# Side-chain swaps in a minibinder against a Talaromyces barrel protein

The binder covered a helical patch on a stress-response A/B barrel domain-containing protein from Talaromyces. Charged side chains lay toward one end of the patch and mostly nonpolar ones toward the other.

Target sequence: MSVTHCLFLKFKPDSEVSREVKAKTYLDLLGLKENCRHPDTGKPYMLSIKGGMDNSVEEGGSKGMTHGFVMEFASVEDRNYYIHEDPHHLRLEDQIRAIMEDGVAVDFTPTIFYDWASKDDNGTKINGSKANGKK

Starting minibinder, 64 residues: MRRRVLEQMERLLSRWEELTPEERAEVRRLFREFEALGGRDDEEAQERLRRIREGLGEILKMFQ

Folding the sequences together gives this model.
Amino acid sequence: MSVTHCLFLKFKPDSEVSREVKAKTYLDLLGLKENCRHPDTGKPYMLSIKGGMDNSVEEGGSKGMTHGFVMEFASVEDRNYYIHEDPHHLRLEDQIRAIMEDGVAVDFTPTIFYDWASKDDNGTKINGSKANGKK
Amino acid sequence: MRRRVLEQMERLLSRWEELTPEERAEVRRLFREFEALGGRDDEEAQERLRRIREGLGEILKMFQ
């Protein structure tokens, strides 16, 4: 199942963190698409990354976050490897934590809105064909 | 000169989705070289900064 990883960050102001460090961080984030690779195959596994500065118009909607990043993975396994093992992510996480004031992450699989929709029911997946056929 | 290089990097970041994979790799290579120089201000460092600026400028010209 695919996973969308959403990361919203409040970076420290320019008075505390230089423009150069911020530019480095943006480049490193965007570079994850090319640099994140499975160690066995050397193939990239991050399907996409998009990011930018908040330009929302709803008052208070951003909750003070300054930037957003959205990443796509083909599978839970790829997302788990990215989060827990990929050294490019691990080093970048340390770098980001040193220059951020706050952050929030939300991960989801498209179209899965309910906890019961993601579960294997005793090893059997709910199949719309089975439900429709009743056969 | 460091400020000029940083401004070029920032402009390329704002156009990141318009860059080819090869151009993105070159921007990242030039930025790594820029980082390796740190705050050095000797003659060799200034020449390397000039070459970095020229390399980034060539990529930026493709948007003219």
């Amino acid at each position: 199942m695919s996973v969308t990883h959403c990361l919203f960050l409040k970076f420290k102001p320019d008075s505390e963190v230089s423009r150069e460090v911020k530019a480095k961080t943006y480049l490193d984030l965007l570079g994850l698409k090319e640099n994140c690779r499975h160690p066995d195959t050397g193939k990239p596994y991050m399907l996409s990354i998009k990011g930018g500065m908040d330009n929302s118009v709803e008052e208070g909607g951003s909750k003070g976050m300054t930037h957003g990043f959205v990443m796509e993975f083909a599978s839970v396994e790829d997302r788990n490897y990215y989060i827990h093992e990929d050294p490019h992510h691990l080093r970048l996480e340390d770098q980001i934590r040193a220059i951020m004031e706050d952050g929030v992450a939300v991960d989801f699989t498209p179209t899965i809105f309910y906890d019961w929709a993601s579960k294997d029911d005793n090893g059997t997946k709910i199949n719309g064909s089975k439900a429709n056929g009743k056969k | 000169m460091r400020r000029r290089v940083l401004e070029q990097m920032e402009r390329l970041l704002s156009r990141w989705e318009e860059l080819t994979p090869e151009e993105r790799a070159e921007v990242r290579r030039l930025f790594r070289e820029f980082e390796a120089l740190g705050g050095r201000d000797d003659e060799e460092a200034q020449e390397r900064l000039r070459r970095i600026r020229e390399g980034l400028g060539e990529i930026l010209k493709m948007f003219q």

The target's charged group comprised Arg19, Glu20 and Lys24, while Ala23, Tyr26, Leu27, Leu30 and Gly31 made up the rest. Two binder helices lay across them. All structures and outcomes here came from prediction, and real binding may differ. Each variant was compared with the parent, the best design up to that point.

## 1. Glu7→Leu

Glu7→Leu gave a predicted loss in affinity. Both side chains, on the binder's first helix, only grazed target Arg19. Removing a negative charge near that arginine may have cost some longer-range attraction.

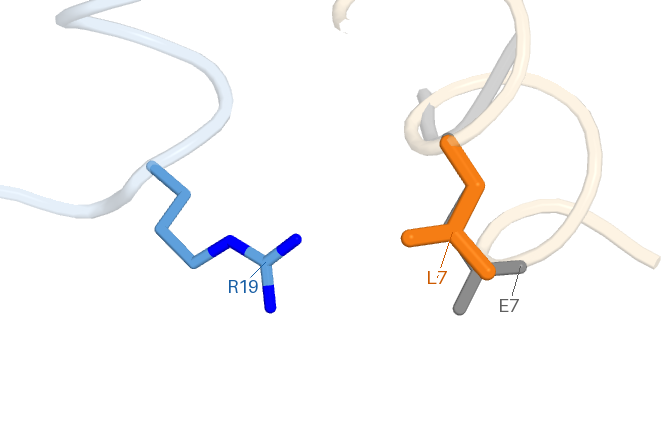
Glu7→Leu beside target Arg19, with the old side chain gray, the new one orange and target residues blue. In every panel, a dashed line is a polar contact in that particular model; some don't hold up in repeat predictions, and the text doesn't count them.

## 2. Phe31→Arg

Versus the parent, Phe31→Arg was probably a far weaker binder. On the second helix, phenylalanine had rested against target Lys24 and Leu27. Arginine yielded no reliable pose, plausibly because it put a positive charge beside a lysine and a nonpolar leucine.

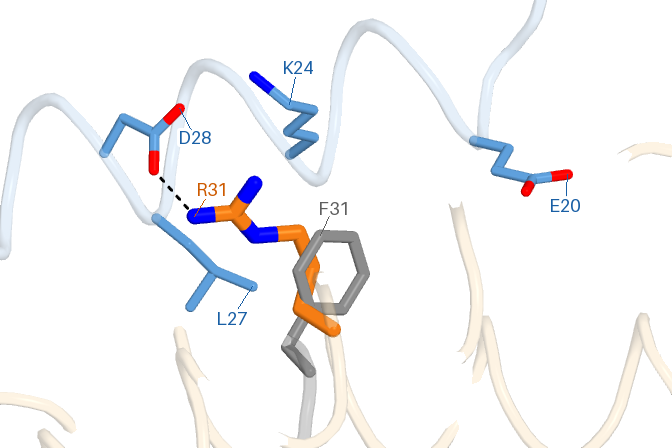
Phe31→Arg with target Glu20, Lys24, Leu27 and Asp28.

## 3. Glu10→Tyr/Leu13→Asn

With Glu10→Tyr/Leu13→Asn, predicted binding came out much weaker, and the model could not place the binder with confidence. Glu10 had formed a salt bridge with target Arg19, and Leu13 had nestled against target Ala23, Tyr26 and Leu27. Either the lost charge or the polar amide on a greasy surface could have been responsible.

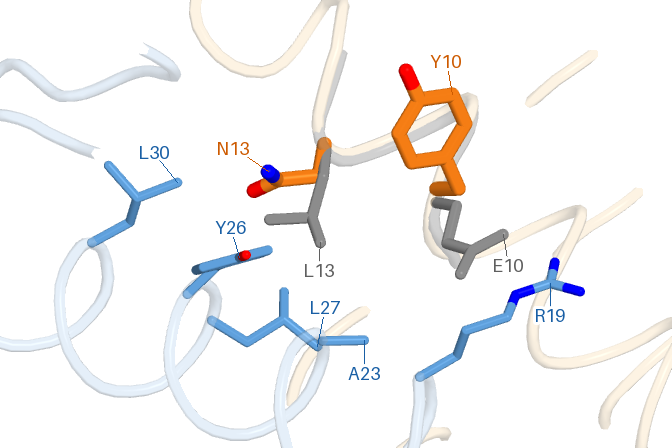
Glu10→Tyr/Leu13→Asn laid onto the parent's pose, with target Arg19, Ala23, Tyr26, Leu27 and Leu30.

## 4. Trp16→Val

Trp16→Val brought a large loss in computed affinity and left the pose uncertain. The tryptophan had covered target Leu27 and Leu30, a span that valine was probably too small to reach.

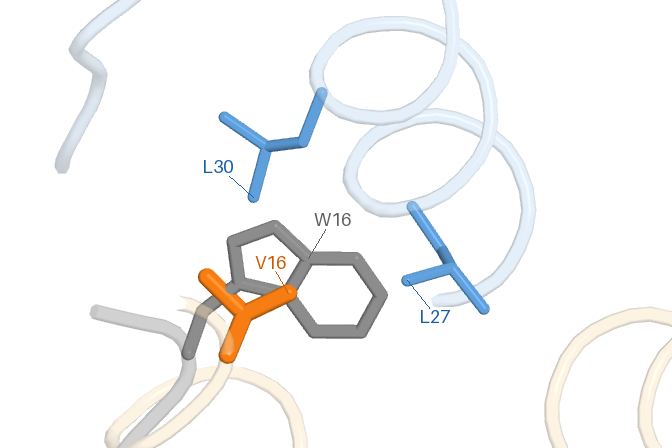
Trp16→Val with target Leu27 and Leu30.

## 5. Met9→Ile

Met9→Ile was probably a stronger binder than the parent. Methionine had brushed target Leu27, and isoleucine lightly touched Ala23 as well. The stiffer, branched side chain may have fitted better, though such faint contacts explained little. This variant became the parent.

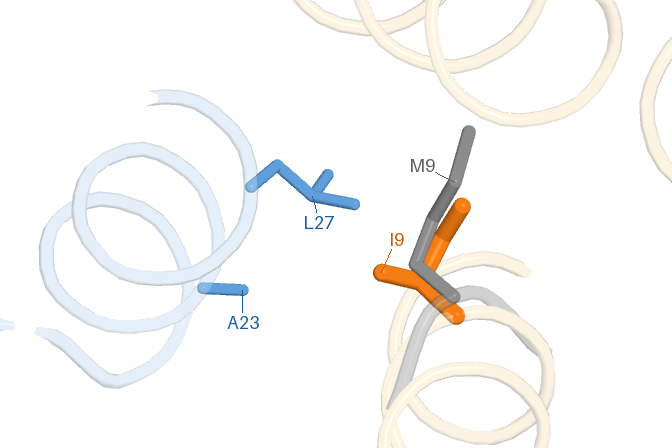
Met9→Ile with target Ala23 and Leu27.

## 6. Arg3→Lys/Glu10→Gln

With Arg3→Lys/Glu10→Gln, modelled binding came out weaker. Position 3 no longer held a like charge near target Arg19, but neutral Gln10 gave up the salt bridge to it. Binder Arg2 also lost target Glu20, and Leu13 slipped off target Ala23 and Tyr26. New contacts, including a salt bridge from binder Arg24 to target Glu34, apparently did not compensate.

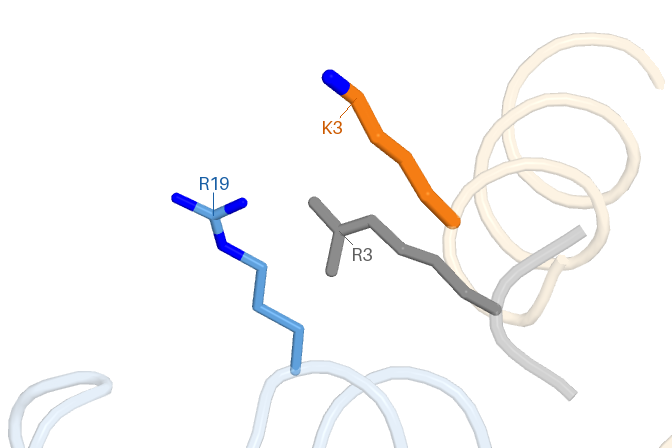
The Arg3→Lys swap beside target Arg19.

## 7. Phe31→Tyr

Phe31→Tyr showed a predicted drop in affinity. The ring still lay against target Lys24 and Leu27, and binder Ile9 settled onto Leu27, so the contacts offered no clear cause. The added hydroxyl may have been awkward to bury, consistent with arginine's result here.

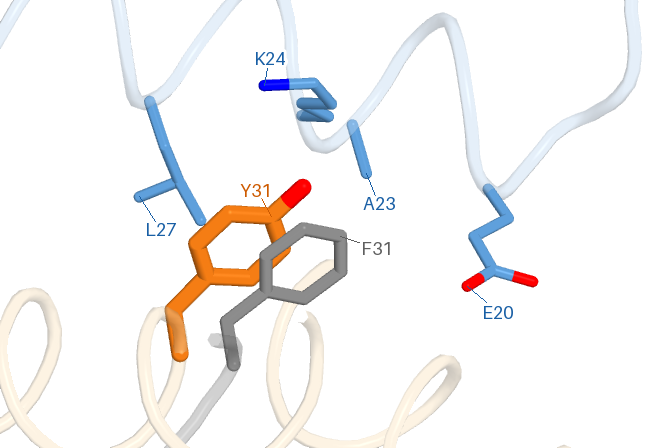
Phe31→Tyr with target Glu20, Ala23, Lys24 and Leu27.

## 8. Glu35→Ala

Glu35→Ala was probably about as good a binder as the parent, which was retained. Glutamate had leaned on target Lys24 and formed a salt bridge with it, whereas alanine only skimmed target Glu20. That bridge seemed dispensable, although binder Arg3 also left the like charge of target Arg19, perhaps offsetting the loss.

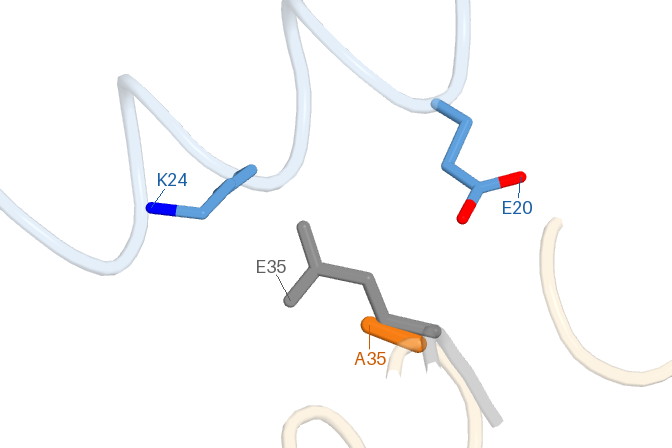
Glu35→Ala with target Glu20 and Lys24.

## 9. Glu10→Ala

With Glu10→Ala, predicted binding came out weaker. The salt bridge to target Arg19 disappeared, binder Leu6 lost its packing on that arginine, and Leu13 left target Ala23 and Leu27, despite some new contacts elsewhere. This single swap suggested that Glu10 helped seat the first helix.

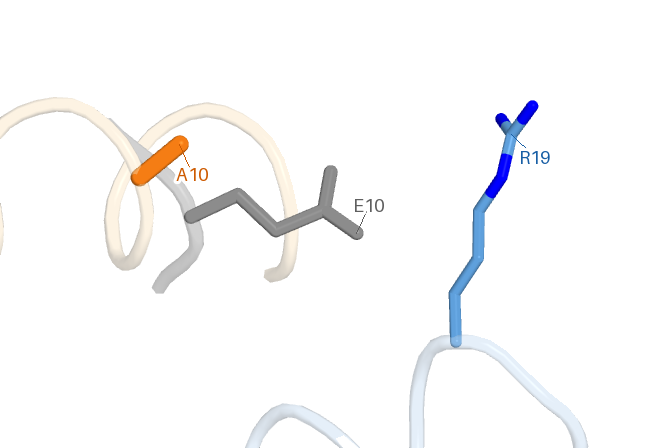
Glu10→Ala beside target Arg19.

## 10. Leu6→Arg/Glu7→Arg

Leu6→Arg/Glu7→Arg caused a steep fall in computed affinity, with no dependable pose. Leu6 had lain along target Arg19 and Glu20, with Glu7 at the fringe of Arg19. Two added positive charges probably repelled that arginine, though their effects could not be separated.

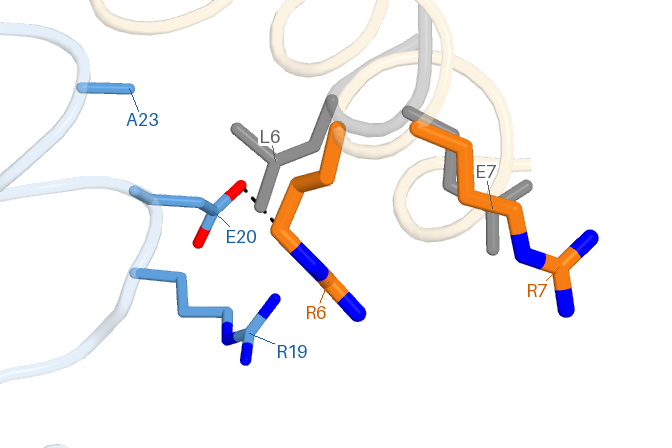
Leu6→Arg/Glu7→Arg with target Arg19, Glu20 and Ala23.

## 11. Arg2→Tyr

Versus the parent, Arg2→Tyr was probably the weaker binder. Tyrosine replaced the salt bridge to target Glu20 with a hydrogen bond and packing, while binder Phe34 lost touch with Glu20. A charged partner seemed to suit this glutamate better.

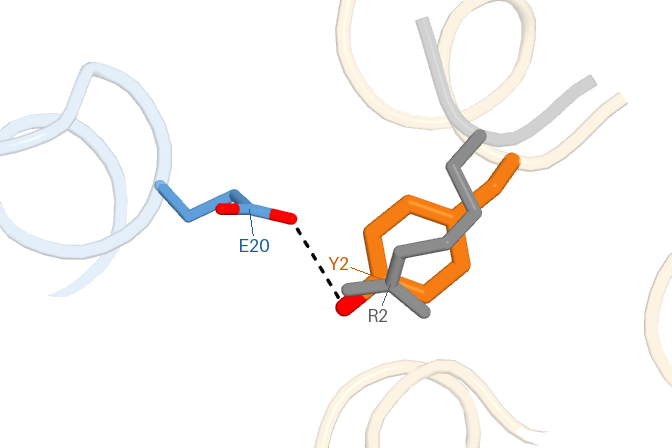
Arg2→Tyr beside target Glu20.

## 12. Glu35→Val

With Glu35→Val, modelled binding came out weaker. Like alanine, valine abandoned target Lys24 and just reached Glu20. Since alanine was tolerated, the missing salt bridge was an insufficient explanation; valine's lower helix propensity may have mattered.

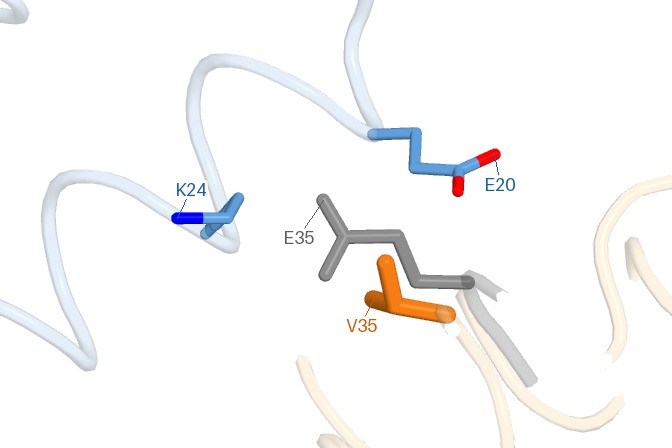
Glu35→Val with target Glu20 and Lys24.

## 13. Glu10→Arg/Trp16→Phe

Glu10→Arg/Trp16→Phe produced a large predicted loss in affinity. Phe16 still covered target Leu27 and Leu30, but Arg10 found no lasting partner, and binder Leu13 came away from target Ala23 and Leu27. Reversing the charge facing target Arg19 was a likely cause, given Glu10→Ala, but the smaller ring could also have contributed.

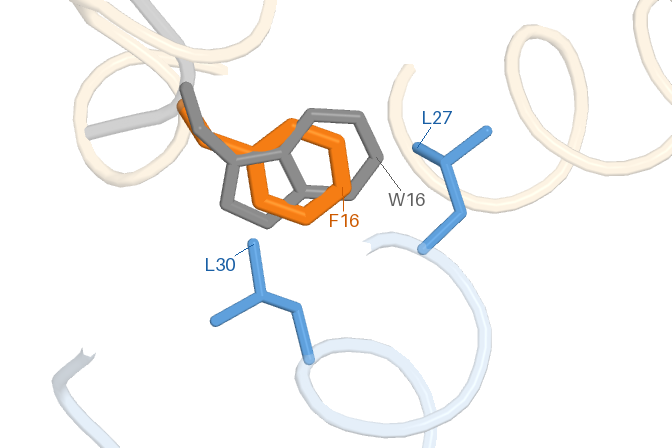
The Trp16→Phe swap with target Leu27 and Leu30.

## 14. Leu13→Phe/Arg28→Glu

Leu13→Phe/Arg28→Glu was probably a weaker binder than the parent. Phe13 kept leucine's contacts and added target Leu30. On the second helix, Arg28 had touched target Gly31 and, in this parent, formed a salt bridge with target Glu34; Glu28 lay against Leu27 instead. Crowding by the ring or an acid near Glu34 might have been the cost.

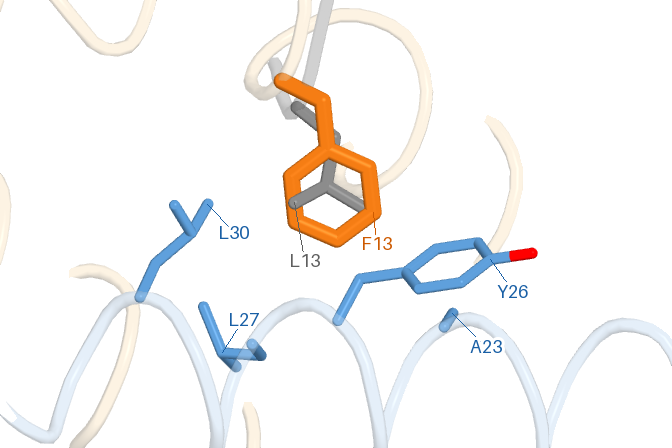
The Leu13→Phe swap with target Ala23, Tyr26, Leu27 and Leu30.

## 15. Arg28→Gln

With Arg28→Gln, predicted binding came out stronger. Glutamine gave up target Gly31 and Glu34, but packed against target Leu27 and hydrogen-bonded to its backbone. Its neutral amide can donate a hydrogen bond, as a glutamate carboxylate cannot, which may explain the fit. The new parent carried Ile9 and Gln28.

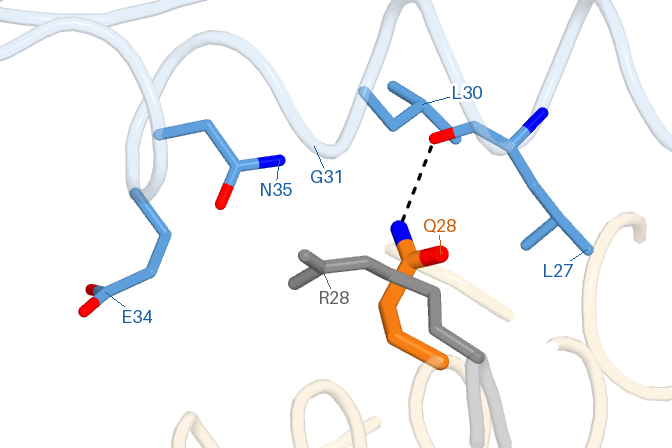
Arg28→Gln with target Leu27, Leu30, Gly31, Glu34 and Asn35.

## 16. Glu7→Asp/Leu13→Ile

Glu7→Asp/Leu13→Ile gave a computed gain in affinity. The shorter Asp7 formed a salt bridge with target Arg19, which glutamate had only grazed, and Ile13 preserved the packing on target Ala23, Tyr26 and Leu27. The bridge was an appealing explanation, but neither swap was tested alone. Both were carried forward.

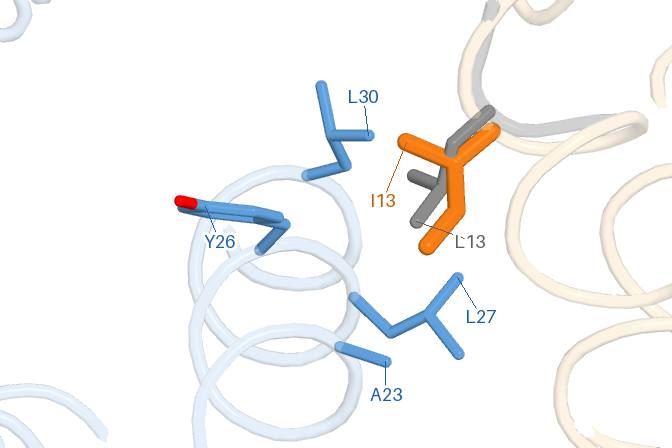
The Leu13→Ile swap with target Ala23, Tyr26, Leu27 and Leu30.

## 17. Leu6→Arg/Phe31→Tyr

Versus the parent, Leu6→Arg/Phe31→Tyr was probably a far weaker binder. Arg6 still touched target Glu20 but brought a like charge close to Arg19, and Tyr31 lacked the contact with target Ala23 that Phe31 made in this parent. The binder also lost Asp7's salt bridge, Gln28's hydrogen bond and Phe34's packing on target Glu20. Tyr31 had been unfavorable alone, and repulsion at position 6 plausibly added to the damage.

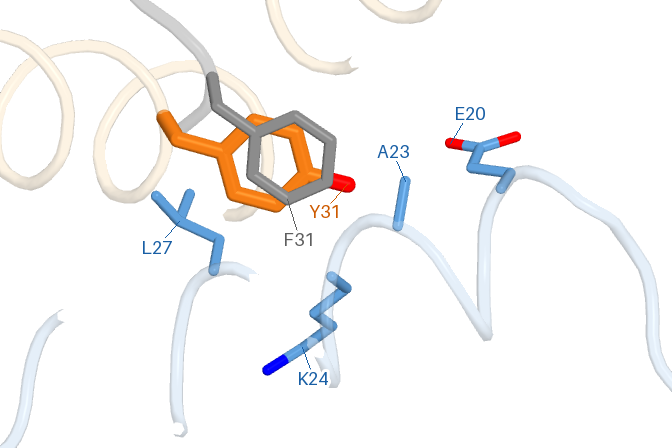
The Phe31→Tyr swap with target Glu20, Ala23, Lys24 and Leu27.

## What the target wants from a binder

The best design was variant 16, Glu7→Asp/Met9→Ile/Leu13→Ile/Arg28→Gln relative to the start. It had a confidently modelled interface and was predicted to bind far better than the starting design.

Final sequence: MRRRVLDQIERLISRWEELTPEERAEVQRLFREFEALGGRDDEEAQERLRRIREGLGEILKMFQ

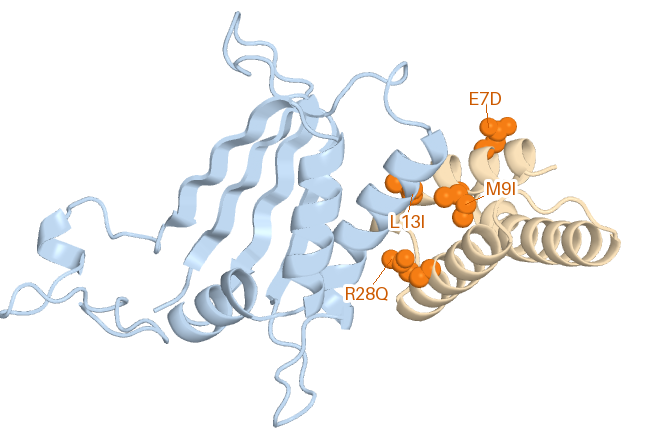
The final complex, with the target pale blue, the binder pale orange and side chains that differ from the start as orange spheres.

At the charged end, the predictions favored opposite charges: acids at binder positions 7 and 10 for target Arg19, and arginine at position 2 for target Glu20. Binder Leu6 lay along both target residues, and Phe34 against Glu20. Binder position 35, facing target Lys24, accepted glutamate or alanine but fared worse with valine.

Around target Leu27, they favored nonpolar cover from the binder: isoleucine at 9, a branched aliphatic side chain at 13, a large aromatic at 16 and phenylalanine at 31. Glutamine at 28 supplied a neutral hydrogen bond donor for the target's backbone.

The predictions argued against removing the acids near target Arg19, adding positive charge beside it, shrinking binder Trp16 to valine, or placing a hydroxyl or a charge at binder position 31.